# Shaping a minibinder for a Nocardia endonuclease

The target is a putative phage-type endonuclease from Nocardia, possibly a single domain of it. Its site combines a largely hydrophobic helical surface, nearby strands and an N-terminal segment.

Target sequence: MKRPPAARRTMDAIRAATPPNQSTKDPVTSHTSQPINGCAVPLGRFRAGSPEWHTARTTGLGGSEIAAVLGLSPWESYWSLWHRKQNLLPPVRENLYMRMGSLFEPVIYDHYERELLPPDHTMTTGWTYRHIDRPWMIANPDGLIWNPDGDLVDGIEIKCAARDHQWGPEGTDAIPIYYKTQICWYCIVLGLDGMNLRVVFGVGDWRTYRYEPTAEDIDTLITAGADFMAALAARQPPNLDSHLMTYEAVRTLHPEIDGSTIQISADLADRWWTAQAEFATAERQLQHVRNELADTMGDAWRAQCGDQTLAWRQRPRGNGVPFLKSAPNPHHGSITEALPKG

Starting 93-residue minibinder: MDDDNAVPALFDNGSILIVDPEEPEATTEVNGKTLKLELNDDDDDDDYDSFSILDENDEELITIDIEDVELDVVHEVEVEADGESITAYVAVI

Backbone model:
């Protein structure tokens, strides 16, 4: 296709950015036989998505996966992860948002290194680590921070997010629970007391959060991870669960319609109709409460109960009548408290 | 379907925009100035050939042909709005 009618303005304004992470030197450690912080064994520098990177991860469990094991991931269930690890599901497809995050991670890393890192410290990136005693625990931290003596003392994880609905005040650990699990996992592998999370929200909002895992959360992750690895090794399929991503995974396995009719047990059919009726009742009850809240608020902007905001009234584009927007109520407590009961 | 080009941009104030054929323009504020990222279809055939950063008056600050940039590479660009230099990091994916 032809260029747009507007004339080109300047080629001098284009230059390839120097990739900040590709210019990072190897870790300052000497690669002795000693594990880093008594815990971490470096496996190598693997490009994300490369065959070596995939091989290192197929023998273990990564920090981005432990949330699924715990039932805390919105993107993967225990069931779907188990089947994916058995090569029974296709790999996760990268969406546009994930590609954007991968592209801008080096820019955010370089900014942190230049502007936020203490001048006597250094940062490194690009390494894969495993835990020395639990070699199935794999970590791919976005950045590690070394003091002047060459000790690993801190790290960062980098995120891009569109909205801050799941996030509390900057500098706290009020972050999405699935990112707490990732950071907790990295702290275990790397022998760190905590890590920072650097997040860029749209509209120019850069924040840093800090999470320091408790002993209870650490034990929860180790136990859950070990149980999952044992279930993988035993080739013991998990029971179906209530997770949406389990349904999506099952759908992926059955792309065809063969025209047959199957008989369903009376028990499953009854549970199907009962569950639908209960959902319809709950939906009507929610709408009744929503109507009552809206009427009670009248022209008010916000509704609160004690310190909790329940909802606010928001004007739509085009100056329509205001509508009720539910306030988010994310869980920012411990990982252990967030676990699904059952 | 994933062969349609998308253009993400990160401005040095931390604003992130992304445009693609389904949403070919987006705006943000940088240092109090409104900037627009726009994916251009200059012959109305839904085949987008370039992208632009524009000011609040829809004046082009820079226009870049997609064929002139390497795919999946971040490029640093600098634009001037009202005498102020603004840096953006752009890519075509």
């Amino acid at each position: 296709m032809k260029r747009p009618p507007a004339a080109r303005r300047t080629m001098d304004a284009i230059r390839a950015a120097t990739p900040p992470n590709q210019s990072t030197k190897d870790p300052v450690t000497s690669h002795t036989s000693q594990p880093i912080n008594g815990c971490a064994v470096p496996l190598g520098r693997f490009r994300a998505g490369s065959p070596e990177w995939h091989t290192a991860r197929t023998t273990g469990l990564g920090g981005s996966e432990i949330a699924a094991v715990l039932g805390l991931s919105p993107w993967e269930s225990y069931w779907s992860l188990w089947h994916r690890k058995q090569n029974l599901l296709p790999p996760v497809r990268e969406n546009l948002y994930m590609r954007m995050g991968s592209l801008f991670e080096p820019v955010i890393y370089d900014h942190y290194e230049r502007e936020l890192l203490p001048p006597d410290h250094t940062m490194t990136t690009g390494w894969t680590y495993r835990h020395i005693d639990r070699p199935w625990m794999i970590a791919n931290p976005d950045g590690l921070i070394w003091n002047p003596d060459g000790d690993l003392v801190d790290g960062i994880e980098i995120k891009c997010a569109a909205r801050d609905h799941q996030w509390g005040p900057e500098g706290t650990d009020a972050i999405p629970i699935y990112y707490k699990t990732q950071i907790c996992w990295y702290c275990i592998v790397l022998g760190l007391d905590g890590m920072n999370l650097r997040v860029v929200f749209g509209v120019g909002d850069w924040r840093t959060y800090r999470y320091e895992p408790t002993a209870e959360d650490i034990d929860t992750l180790i136990t859950a991870g070990a149980d999952f690895m044992a279930a993988l090794a035993a080739r013991q399929p998990p029971n179906l669960d209530s997770h949406l991503m389990t349904y999506e995974a099952v759908r992926t396995l059955h792309p065809e319609i063969d025209g047959s009719t199957i008989q369903i047990s009376a028990d499953l059919a009854d549970r199907w109709w009962t569950a639908q009726a209960e959902f319809a009742t709950a939906e009507r009850q929610l709408q009744h409460v929503r109507n009552e809240l809206a009427d009670t608020m009248g022209d008010a902007w916000r509704a609160q109960c004690g310190d909790q905001t329940l909802a606010w009234r928001q004007r739509p584009r085009g100056n329509g009548v205001p509508f009720l927007k539910s306030a988010p109520n994310p869980h920012h407590g411990s990982i252990t408290e967030a676990l699904p009961k059952g | 379907m994933d062969d349609d080009n998308a253009v993400p941009a990160l401005f040095d104030n931390g604003s992130i925009l992304i445009v693609d054929p389904e949403e070919p323009e987006a705006t943000t504020e940088v240092n109090g100035k409104t900037l627009k990222l726009e994916l251009n279809d200059d012959d109305d055939d839904d085949d987008y050939d370039s992208f632009s950063i524009l000011d609040e008056n829809d004046e082009e600050l820079i226009t870049i042909d997609i064929e002139d940039v390497e795919l999946d590479v971040v490029h640093e660009v600098e634009v001037e709005a009202d005498g102020e230099s603004i840096t953006a990091y752009v890519a075509v994916i």

All structures and binding effects here come from evaluating computer-built complexes, not from measurement. Each candidate is compared with its parent, the best design so far.

## P8A, E76K, A81V

Binder P8 rests on target M100 and F104, E76 makes a salt bridge and backbone hydrogen bond with target R15, and A81 has no steady partner. How do these changes fare?

The candidate ranks lower and is dropped. It has no reliable pose, but lysine plausibly repels target R15.

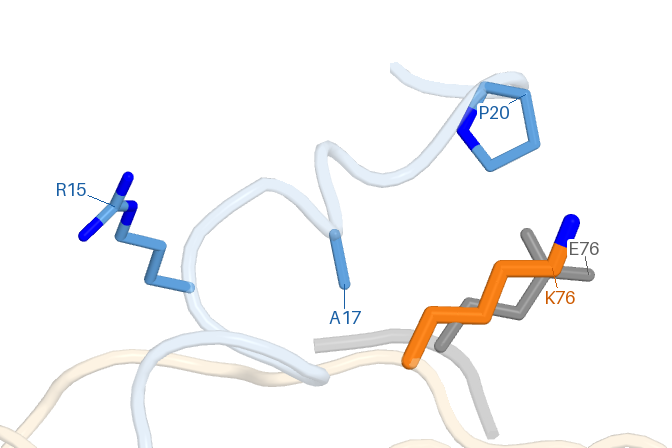
E76K near target R15 and A17, with the old side chain gray, the new orange and target residues blue. The close-ups each come from a single predicted structure, whose polar contacts are dashed; the text follows the consensus of the predictions, so the two can differ.

## N13Y, D68N

Binder loop residue N13 grazes target G204 through W206, while D68 lies against target M11. Do tyrosine and asparagine help?

They are expected to hurt greatly, so the parent stays. The binder's placement is uncertain, leaving the cause unexplained.

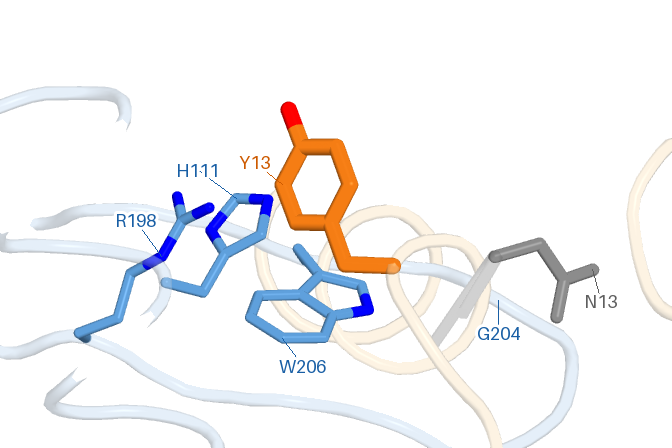
N13Y, overlaid on the parent's pose, near target G204 and W206.

## S15A, D43E, Y89H

Binder S15 brushes target V203 and G204, D43 grazes target M1, and Y89 leans on target V107. What follows from changing them?

This is a far better predicted binder and becomes the parent. H89 keeps target V107, E43 has no steady contact, and A15 skims target F201 through G204. New backbone hydrogen bonds join binder N13 to target D205 and binder I16 to target G202. Alanine may let its strand settle closer, though no change is isolated.

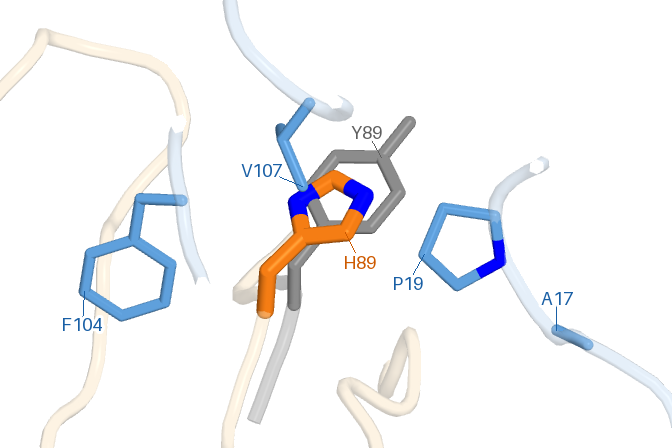
Y89H beside target F104 and V107.

## A15R, I64V

Binder A15 skims target F201 through G204, and I64 touches target I14. How do arginine and valine compare?

They rank far lower and are discarded. V64 retains its contact, and binder R15 gains a salt bridge to target D205 and a hydrogen bond to target G204. However, both recently acquired backbone bonds vanish, suggesting that arginine's bulk disturbs the pairing.

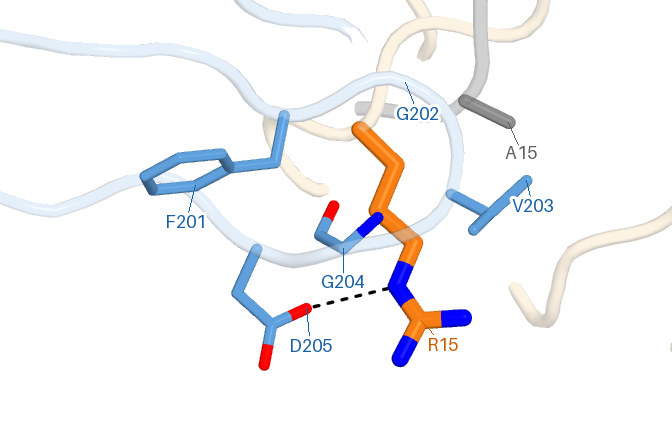
A15R beside target G204 and D205.

## I18M, H75Y

On separate binder strands, I18 touches target L96 and H75 touches target I14. What do longer side chains do?

They are computed to be favorable, and both carry forward. M18 reaches target L96, Y97 and M100, while Y75 covers target I14, R15 and A16. Broader packing at either position could explain the gain.

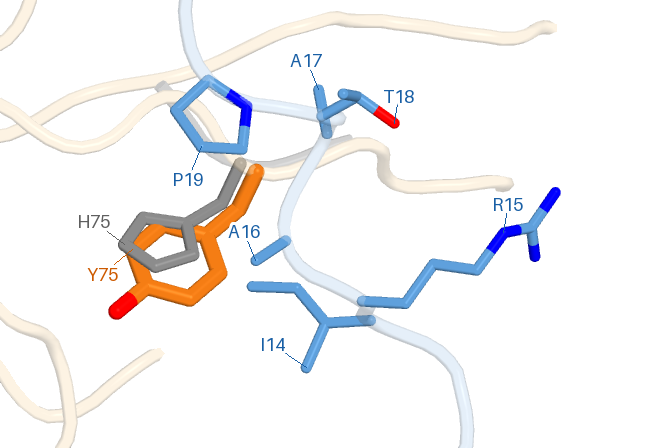
H75Y along target I14 through P19.

## N13A, D49E, V74A

Binder N13 and V74 form backbone bonds with target D205 and A17, respectively. V74 also nestles against target L103 and F104, while D49 lacks steady contact. How does this trio fare?

It ranks far lower, without a dependable pose, and the parent stays. Shortening V74 may remove useful hydrophobic packing, though N13A could also matter.

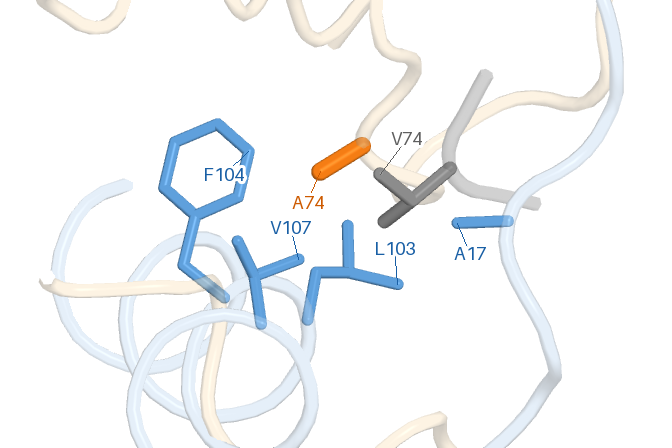
V74A, overlaid on the parent's pose, near target A17, L103 and F104.

## M18Q, Y75K

Binder M18 covers target L96, Y97 and M100, and Y75 lies along target I14 through A16. Do more polar replacements suit them?

The result is a much poorer predicted binder and is dropped. Q18 keeps only target L96, K75 loses steady contact, and the pose shifts, separating binder V74 from target A17. Both patches probably prefer more nonpolar surface.

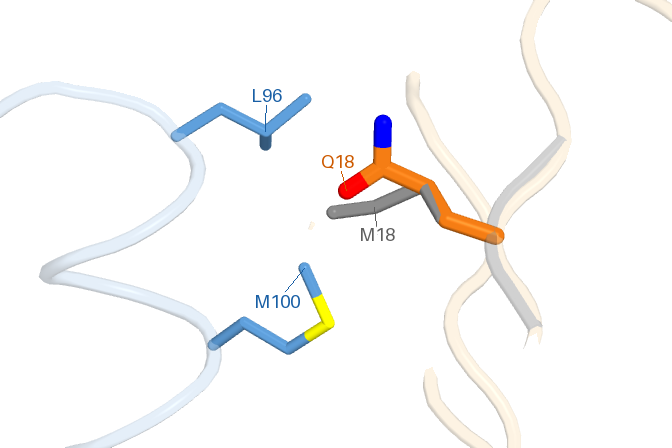
M18Q near target L96 and M100, with the parent overlaid on the new pose.

## I16V, E76Q

Binder I16 fits against target M100, C160, V200 and G202, while E76 pairs with target R15. What do these conservative changes do?

They are computed to be unfavorable and are not kept. Both backbone bonds survive, but V16 loses target C160 and V200, and Q76 loses the salt bridge. Shorter reach, lost charge or both may be responsible.

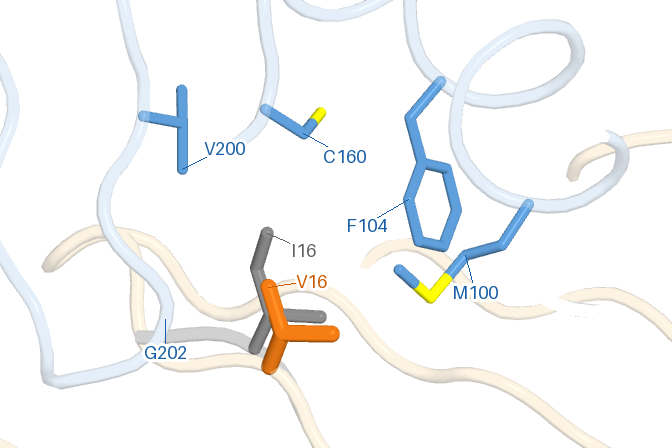
I16V among target M100, C160, V200 and G202.

## N13G, E60R

In the binder's loops, N13 bonds to the backbone of target D205 and E60 grazes target A6 and A7. How do glycine and arginine rank?

Far lower, with no trustworthy pose, so the parent remains. Glycine may loosen the bonded loop, but the charge reversal cannot be excluded.

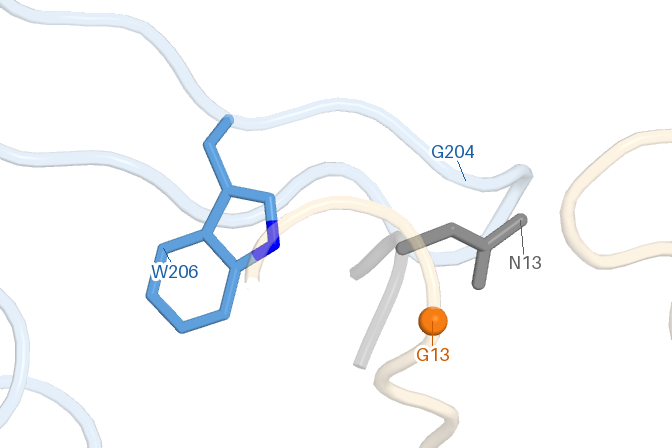
N13G, overlaid on the parent's pose, near target G204 and W206.

## M18A, E23Q, E60Q

Binder M18 spans target L96, Y97 and M100, whereas E23 and E60 make little contact. What comes of trimming methionine and neutralizing both acids?

The combination is expected to hurt greatly and is discarded. A18 only brushes target L96 and M100, and binder A6 loses target L96. New contacts elsewhere, with target F104 and W206, apparently cannot compensate.

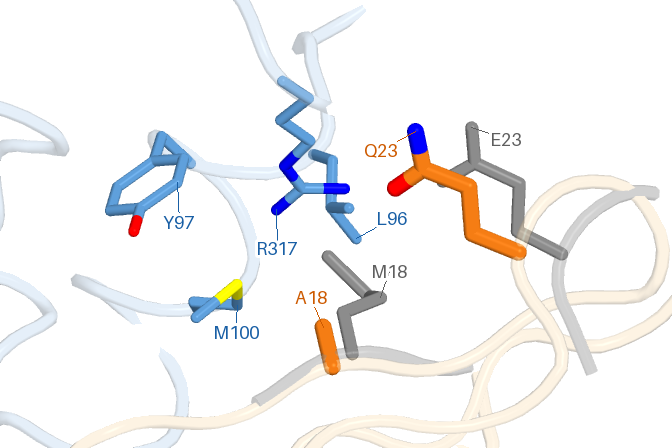
M18A and E23Q with target L96, Y97, M100 and R317.

## G14W, M18E

Binder G14 lightly touches the target strands around V200 and W206, and M18 lies on the target helix at M100. Do tryptophan and glutamate help?

They are computed to be strongly unfavorable and are dropped. No reliable pose emerges. Tryptophan may crowd the strands, and glutamate would bring charge to a hydrophobic patch.

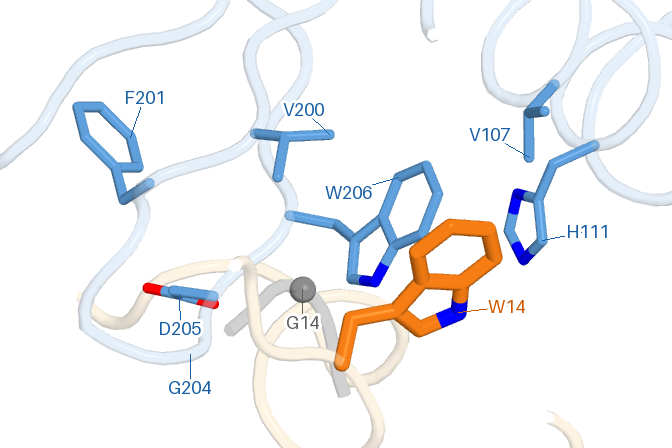
G14W, overlaid on the parent's pose, near target V107, V200 and W206.

## L10I, V77F, E78F

Binder L10 contacts target F104 and V107, V77 meets target I14, and E78 grazes target A13 and R15. What do altered branching and added rings achieve?

The candidate ranks far lower, leaving the parent in place. Its pose is uncertain, so contacts cannot identify the cause.

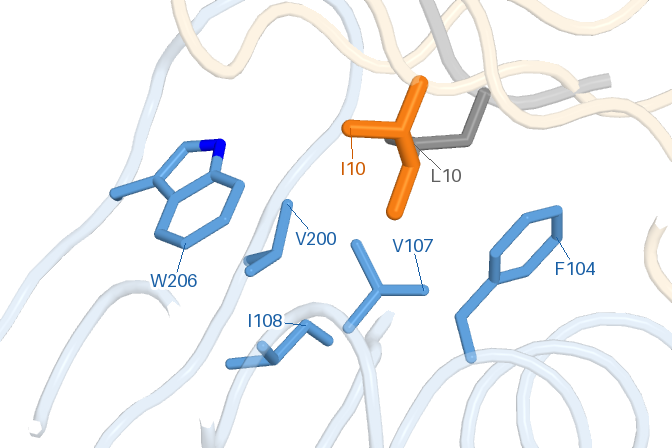
L10I near target F104, V107 and W206.

## A6V, I64M, I93D

Binder A6 touches target L96, I64 meets target I14, and terminal I93 rests on the target helix around R99 and L103. How do their replacements fare?

They give a much poorer predicted binder and are rejected. In a different pose, V6 only grazes the helix, M64 lacks steady contact, and D93 touches just target L96. Aspartate probably suits this largely nonpolar surface poorly.

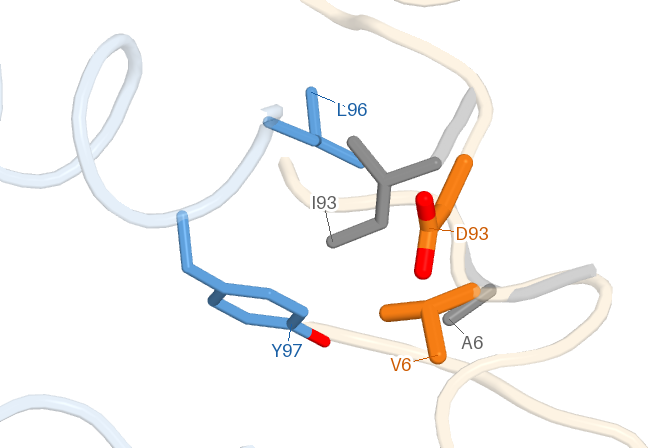
I93D and A6V near target L96 and Y97, with the parent overlaid on the new pose.

## P8A, E38Q

Binder P8 sits against target M100 and F104, while E38 has no steady partner. What does P8A do in this company?

The pair ranks higher and carries forward. A8 keeps both contacts, Q38 remains unengaged, and binder I93 gains target M100. Removing proline may relax the strand, although E38Q could contribute. The earlier setback with P8A therefore probably reflects its companion changes or different parent.

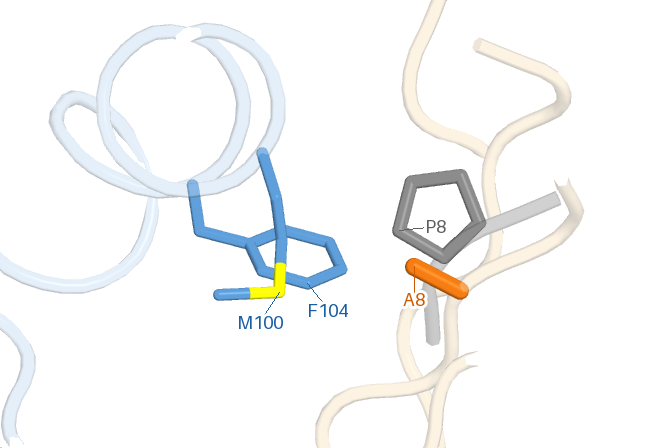
P8A against target M100 and F104.

## L10I, D12I, I93Y

Binder L10 touches target F104 and V107, D12 grazes target W206, and I93 contacts target R99, M100 and L103. Do two isoleucines and a tyrosine help?

They are expected to hurt greatly and are not kept. I10 trades target V107 for W206, I12 brushes target H111 and R114, and Y93 trades target M100 for L96. Binder G14 gains a hydrogen bond to target W206, but binder I16 loses its backbone bond to target G202, which may matter more.

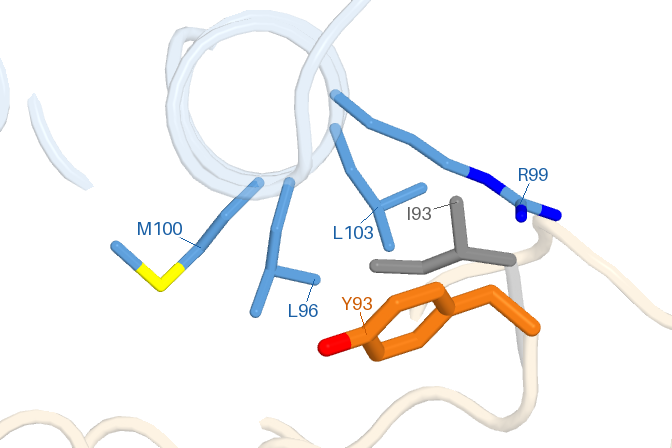
I93Y beside target L96, R99, M100 and L103.

## The resulting design

The best design carries P8A, S15A, I18M, E38Q, D43E, H75Y and Y89H. It ranks far higher than the start, with a confidently predicted interface.

Final sequence: MDDDNAVAALFDNGAILMVDPEEPEATTEVNGKTLKLQLNDDEDDDDYDSFSILDENDEELITIDIEDVELDVVYEVEVEADGESITAHVAVI

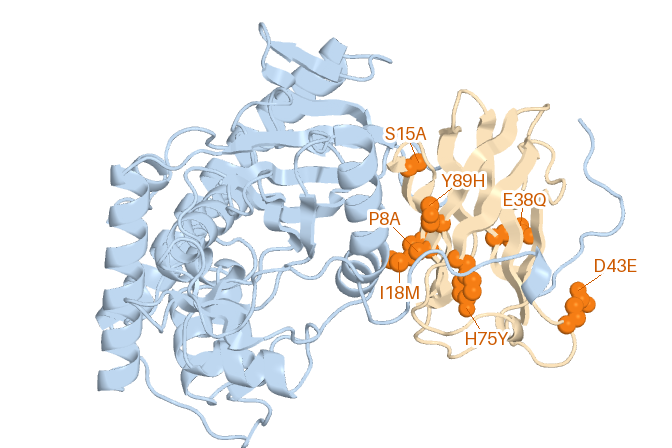
The final complex, with the target pale blue, the binder pale orange and changed side chains as orange spheres.

## What this target wants

The predictions favor nonpolar coverage of the target helix from L96 to V107 by binder A8, L10, I16, M18, V74 and I93. Along the target's N-terminal segment, they favor binder I64 and V77 for aliphatic packing, aromatic Y75 and acidic E76, although its salt bridge is absent from the final model. Backbone bonds from binder N13, I16, V74 and E76 hold target D205, G202, A17 and R15, respectively.

Because changes come in groups, individual preferences remain inferences. The predictions favor keeping binder N13 and L10 while avoiding bulk at 14 and 15, shorter side chains at 16, 18 and 74, and charge at 18, 75 and 93.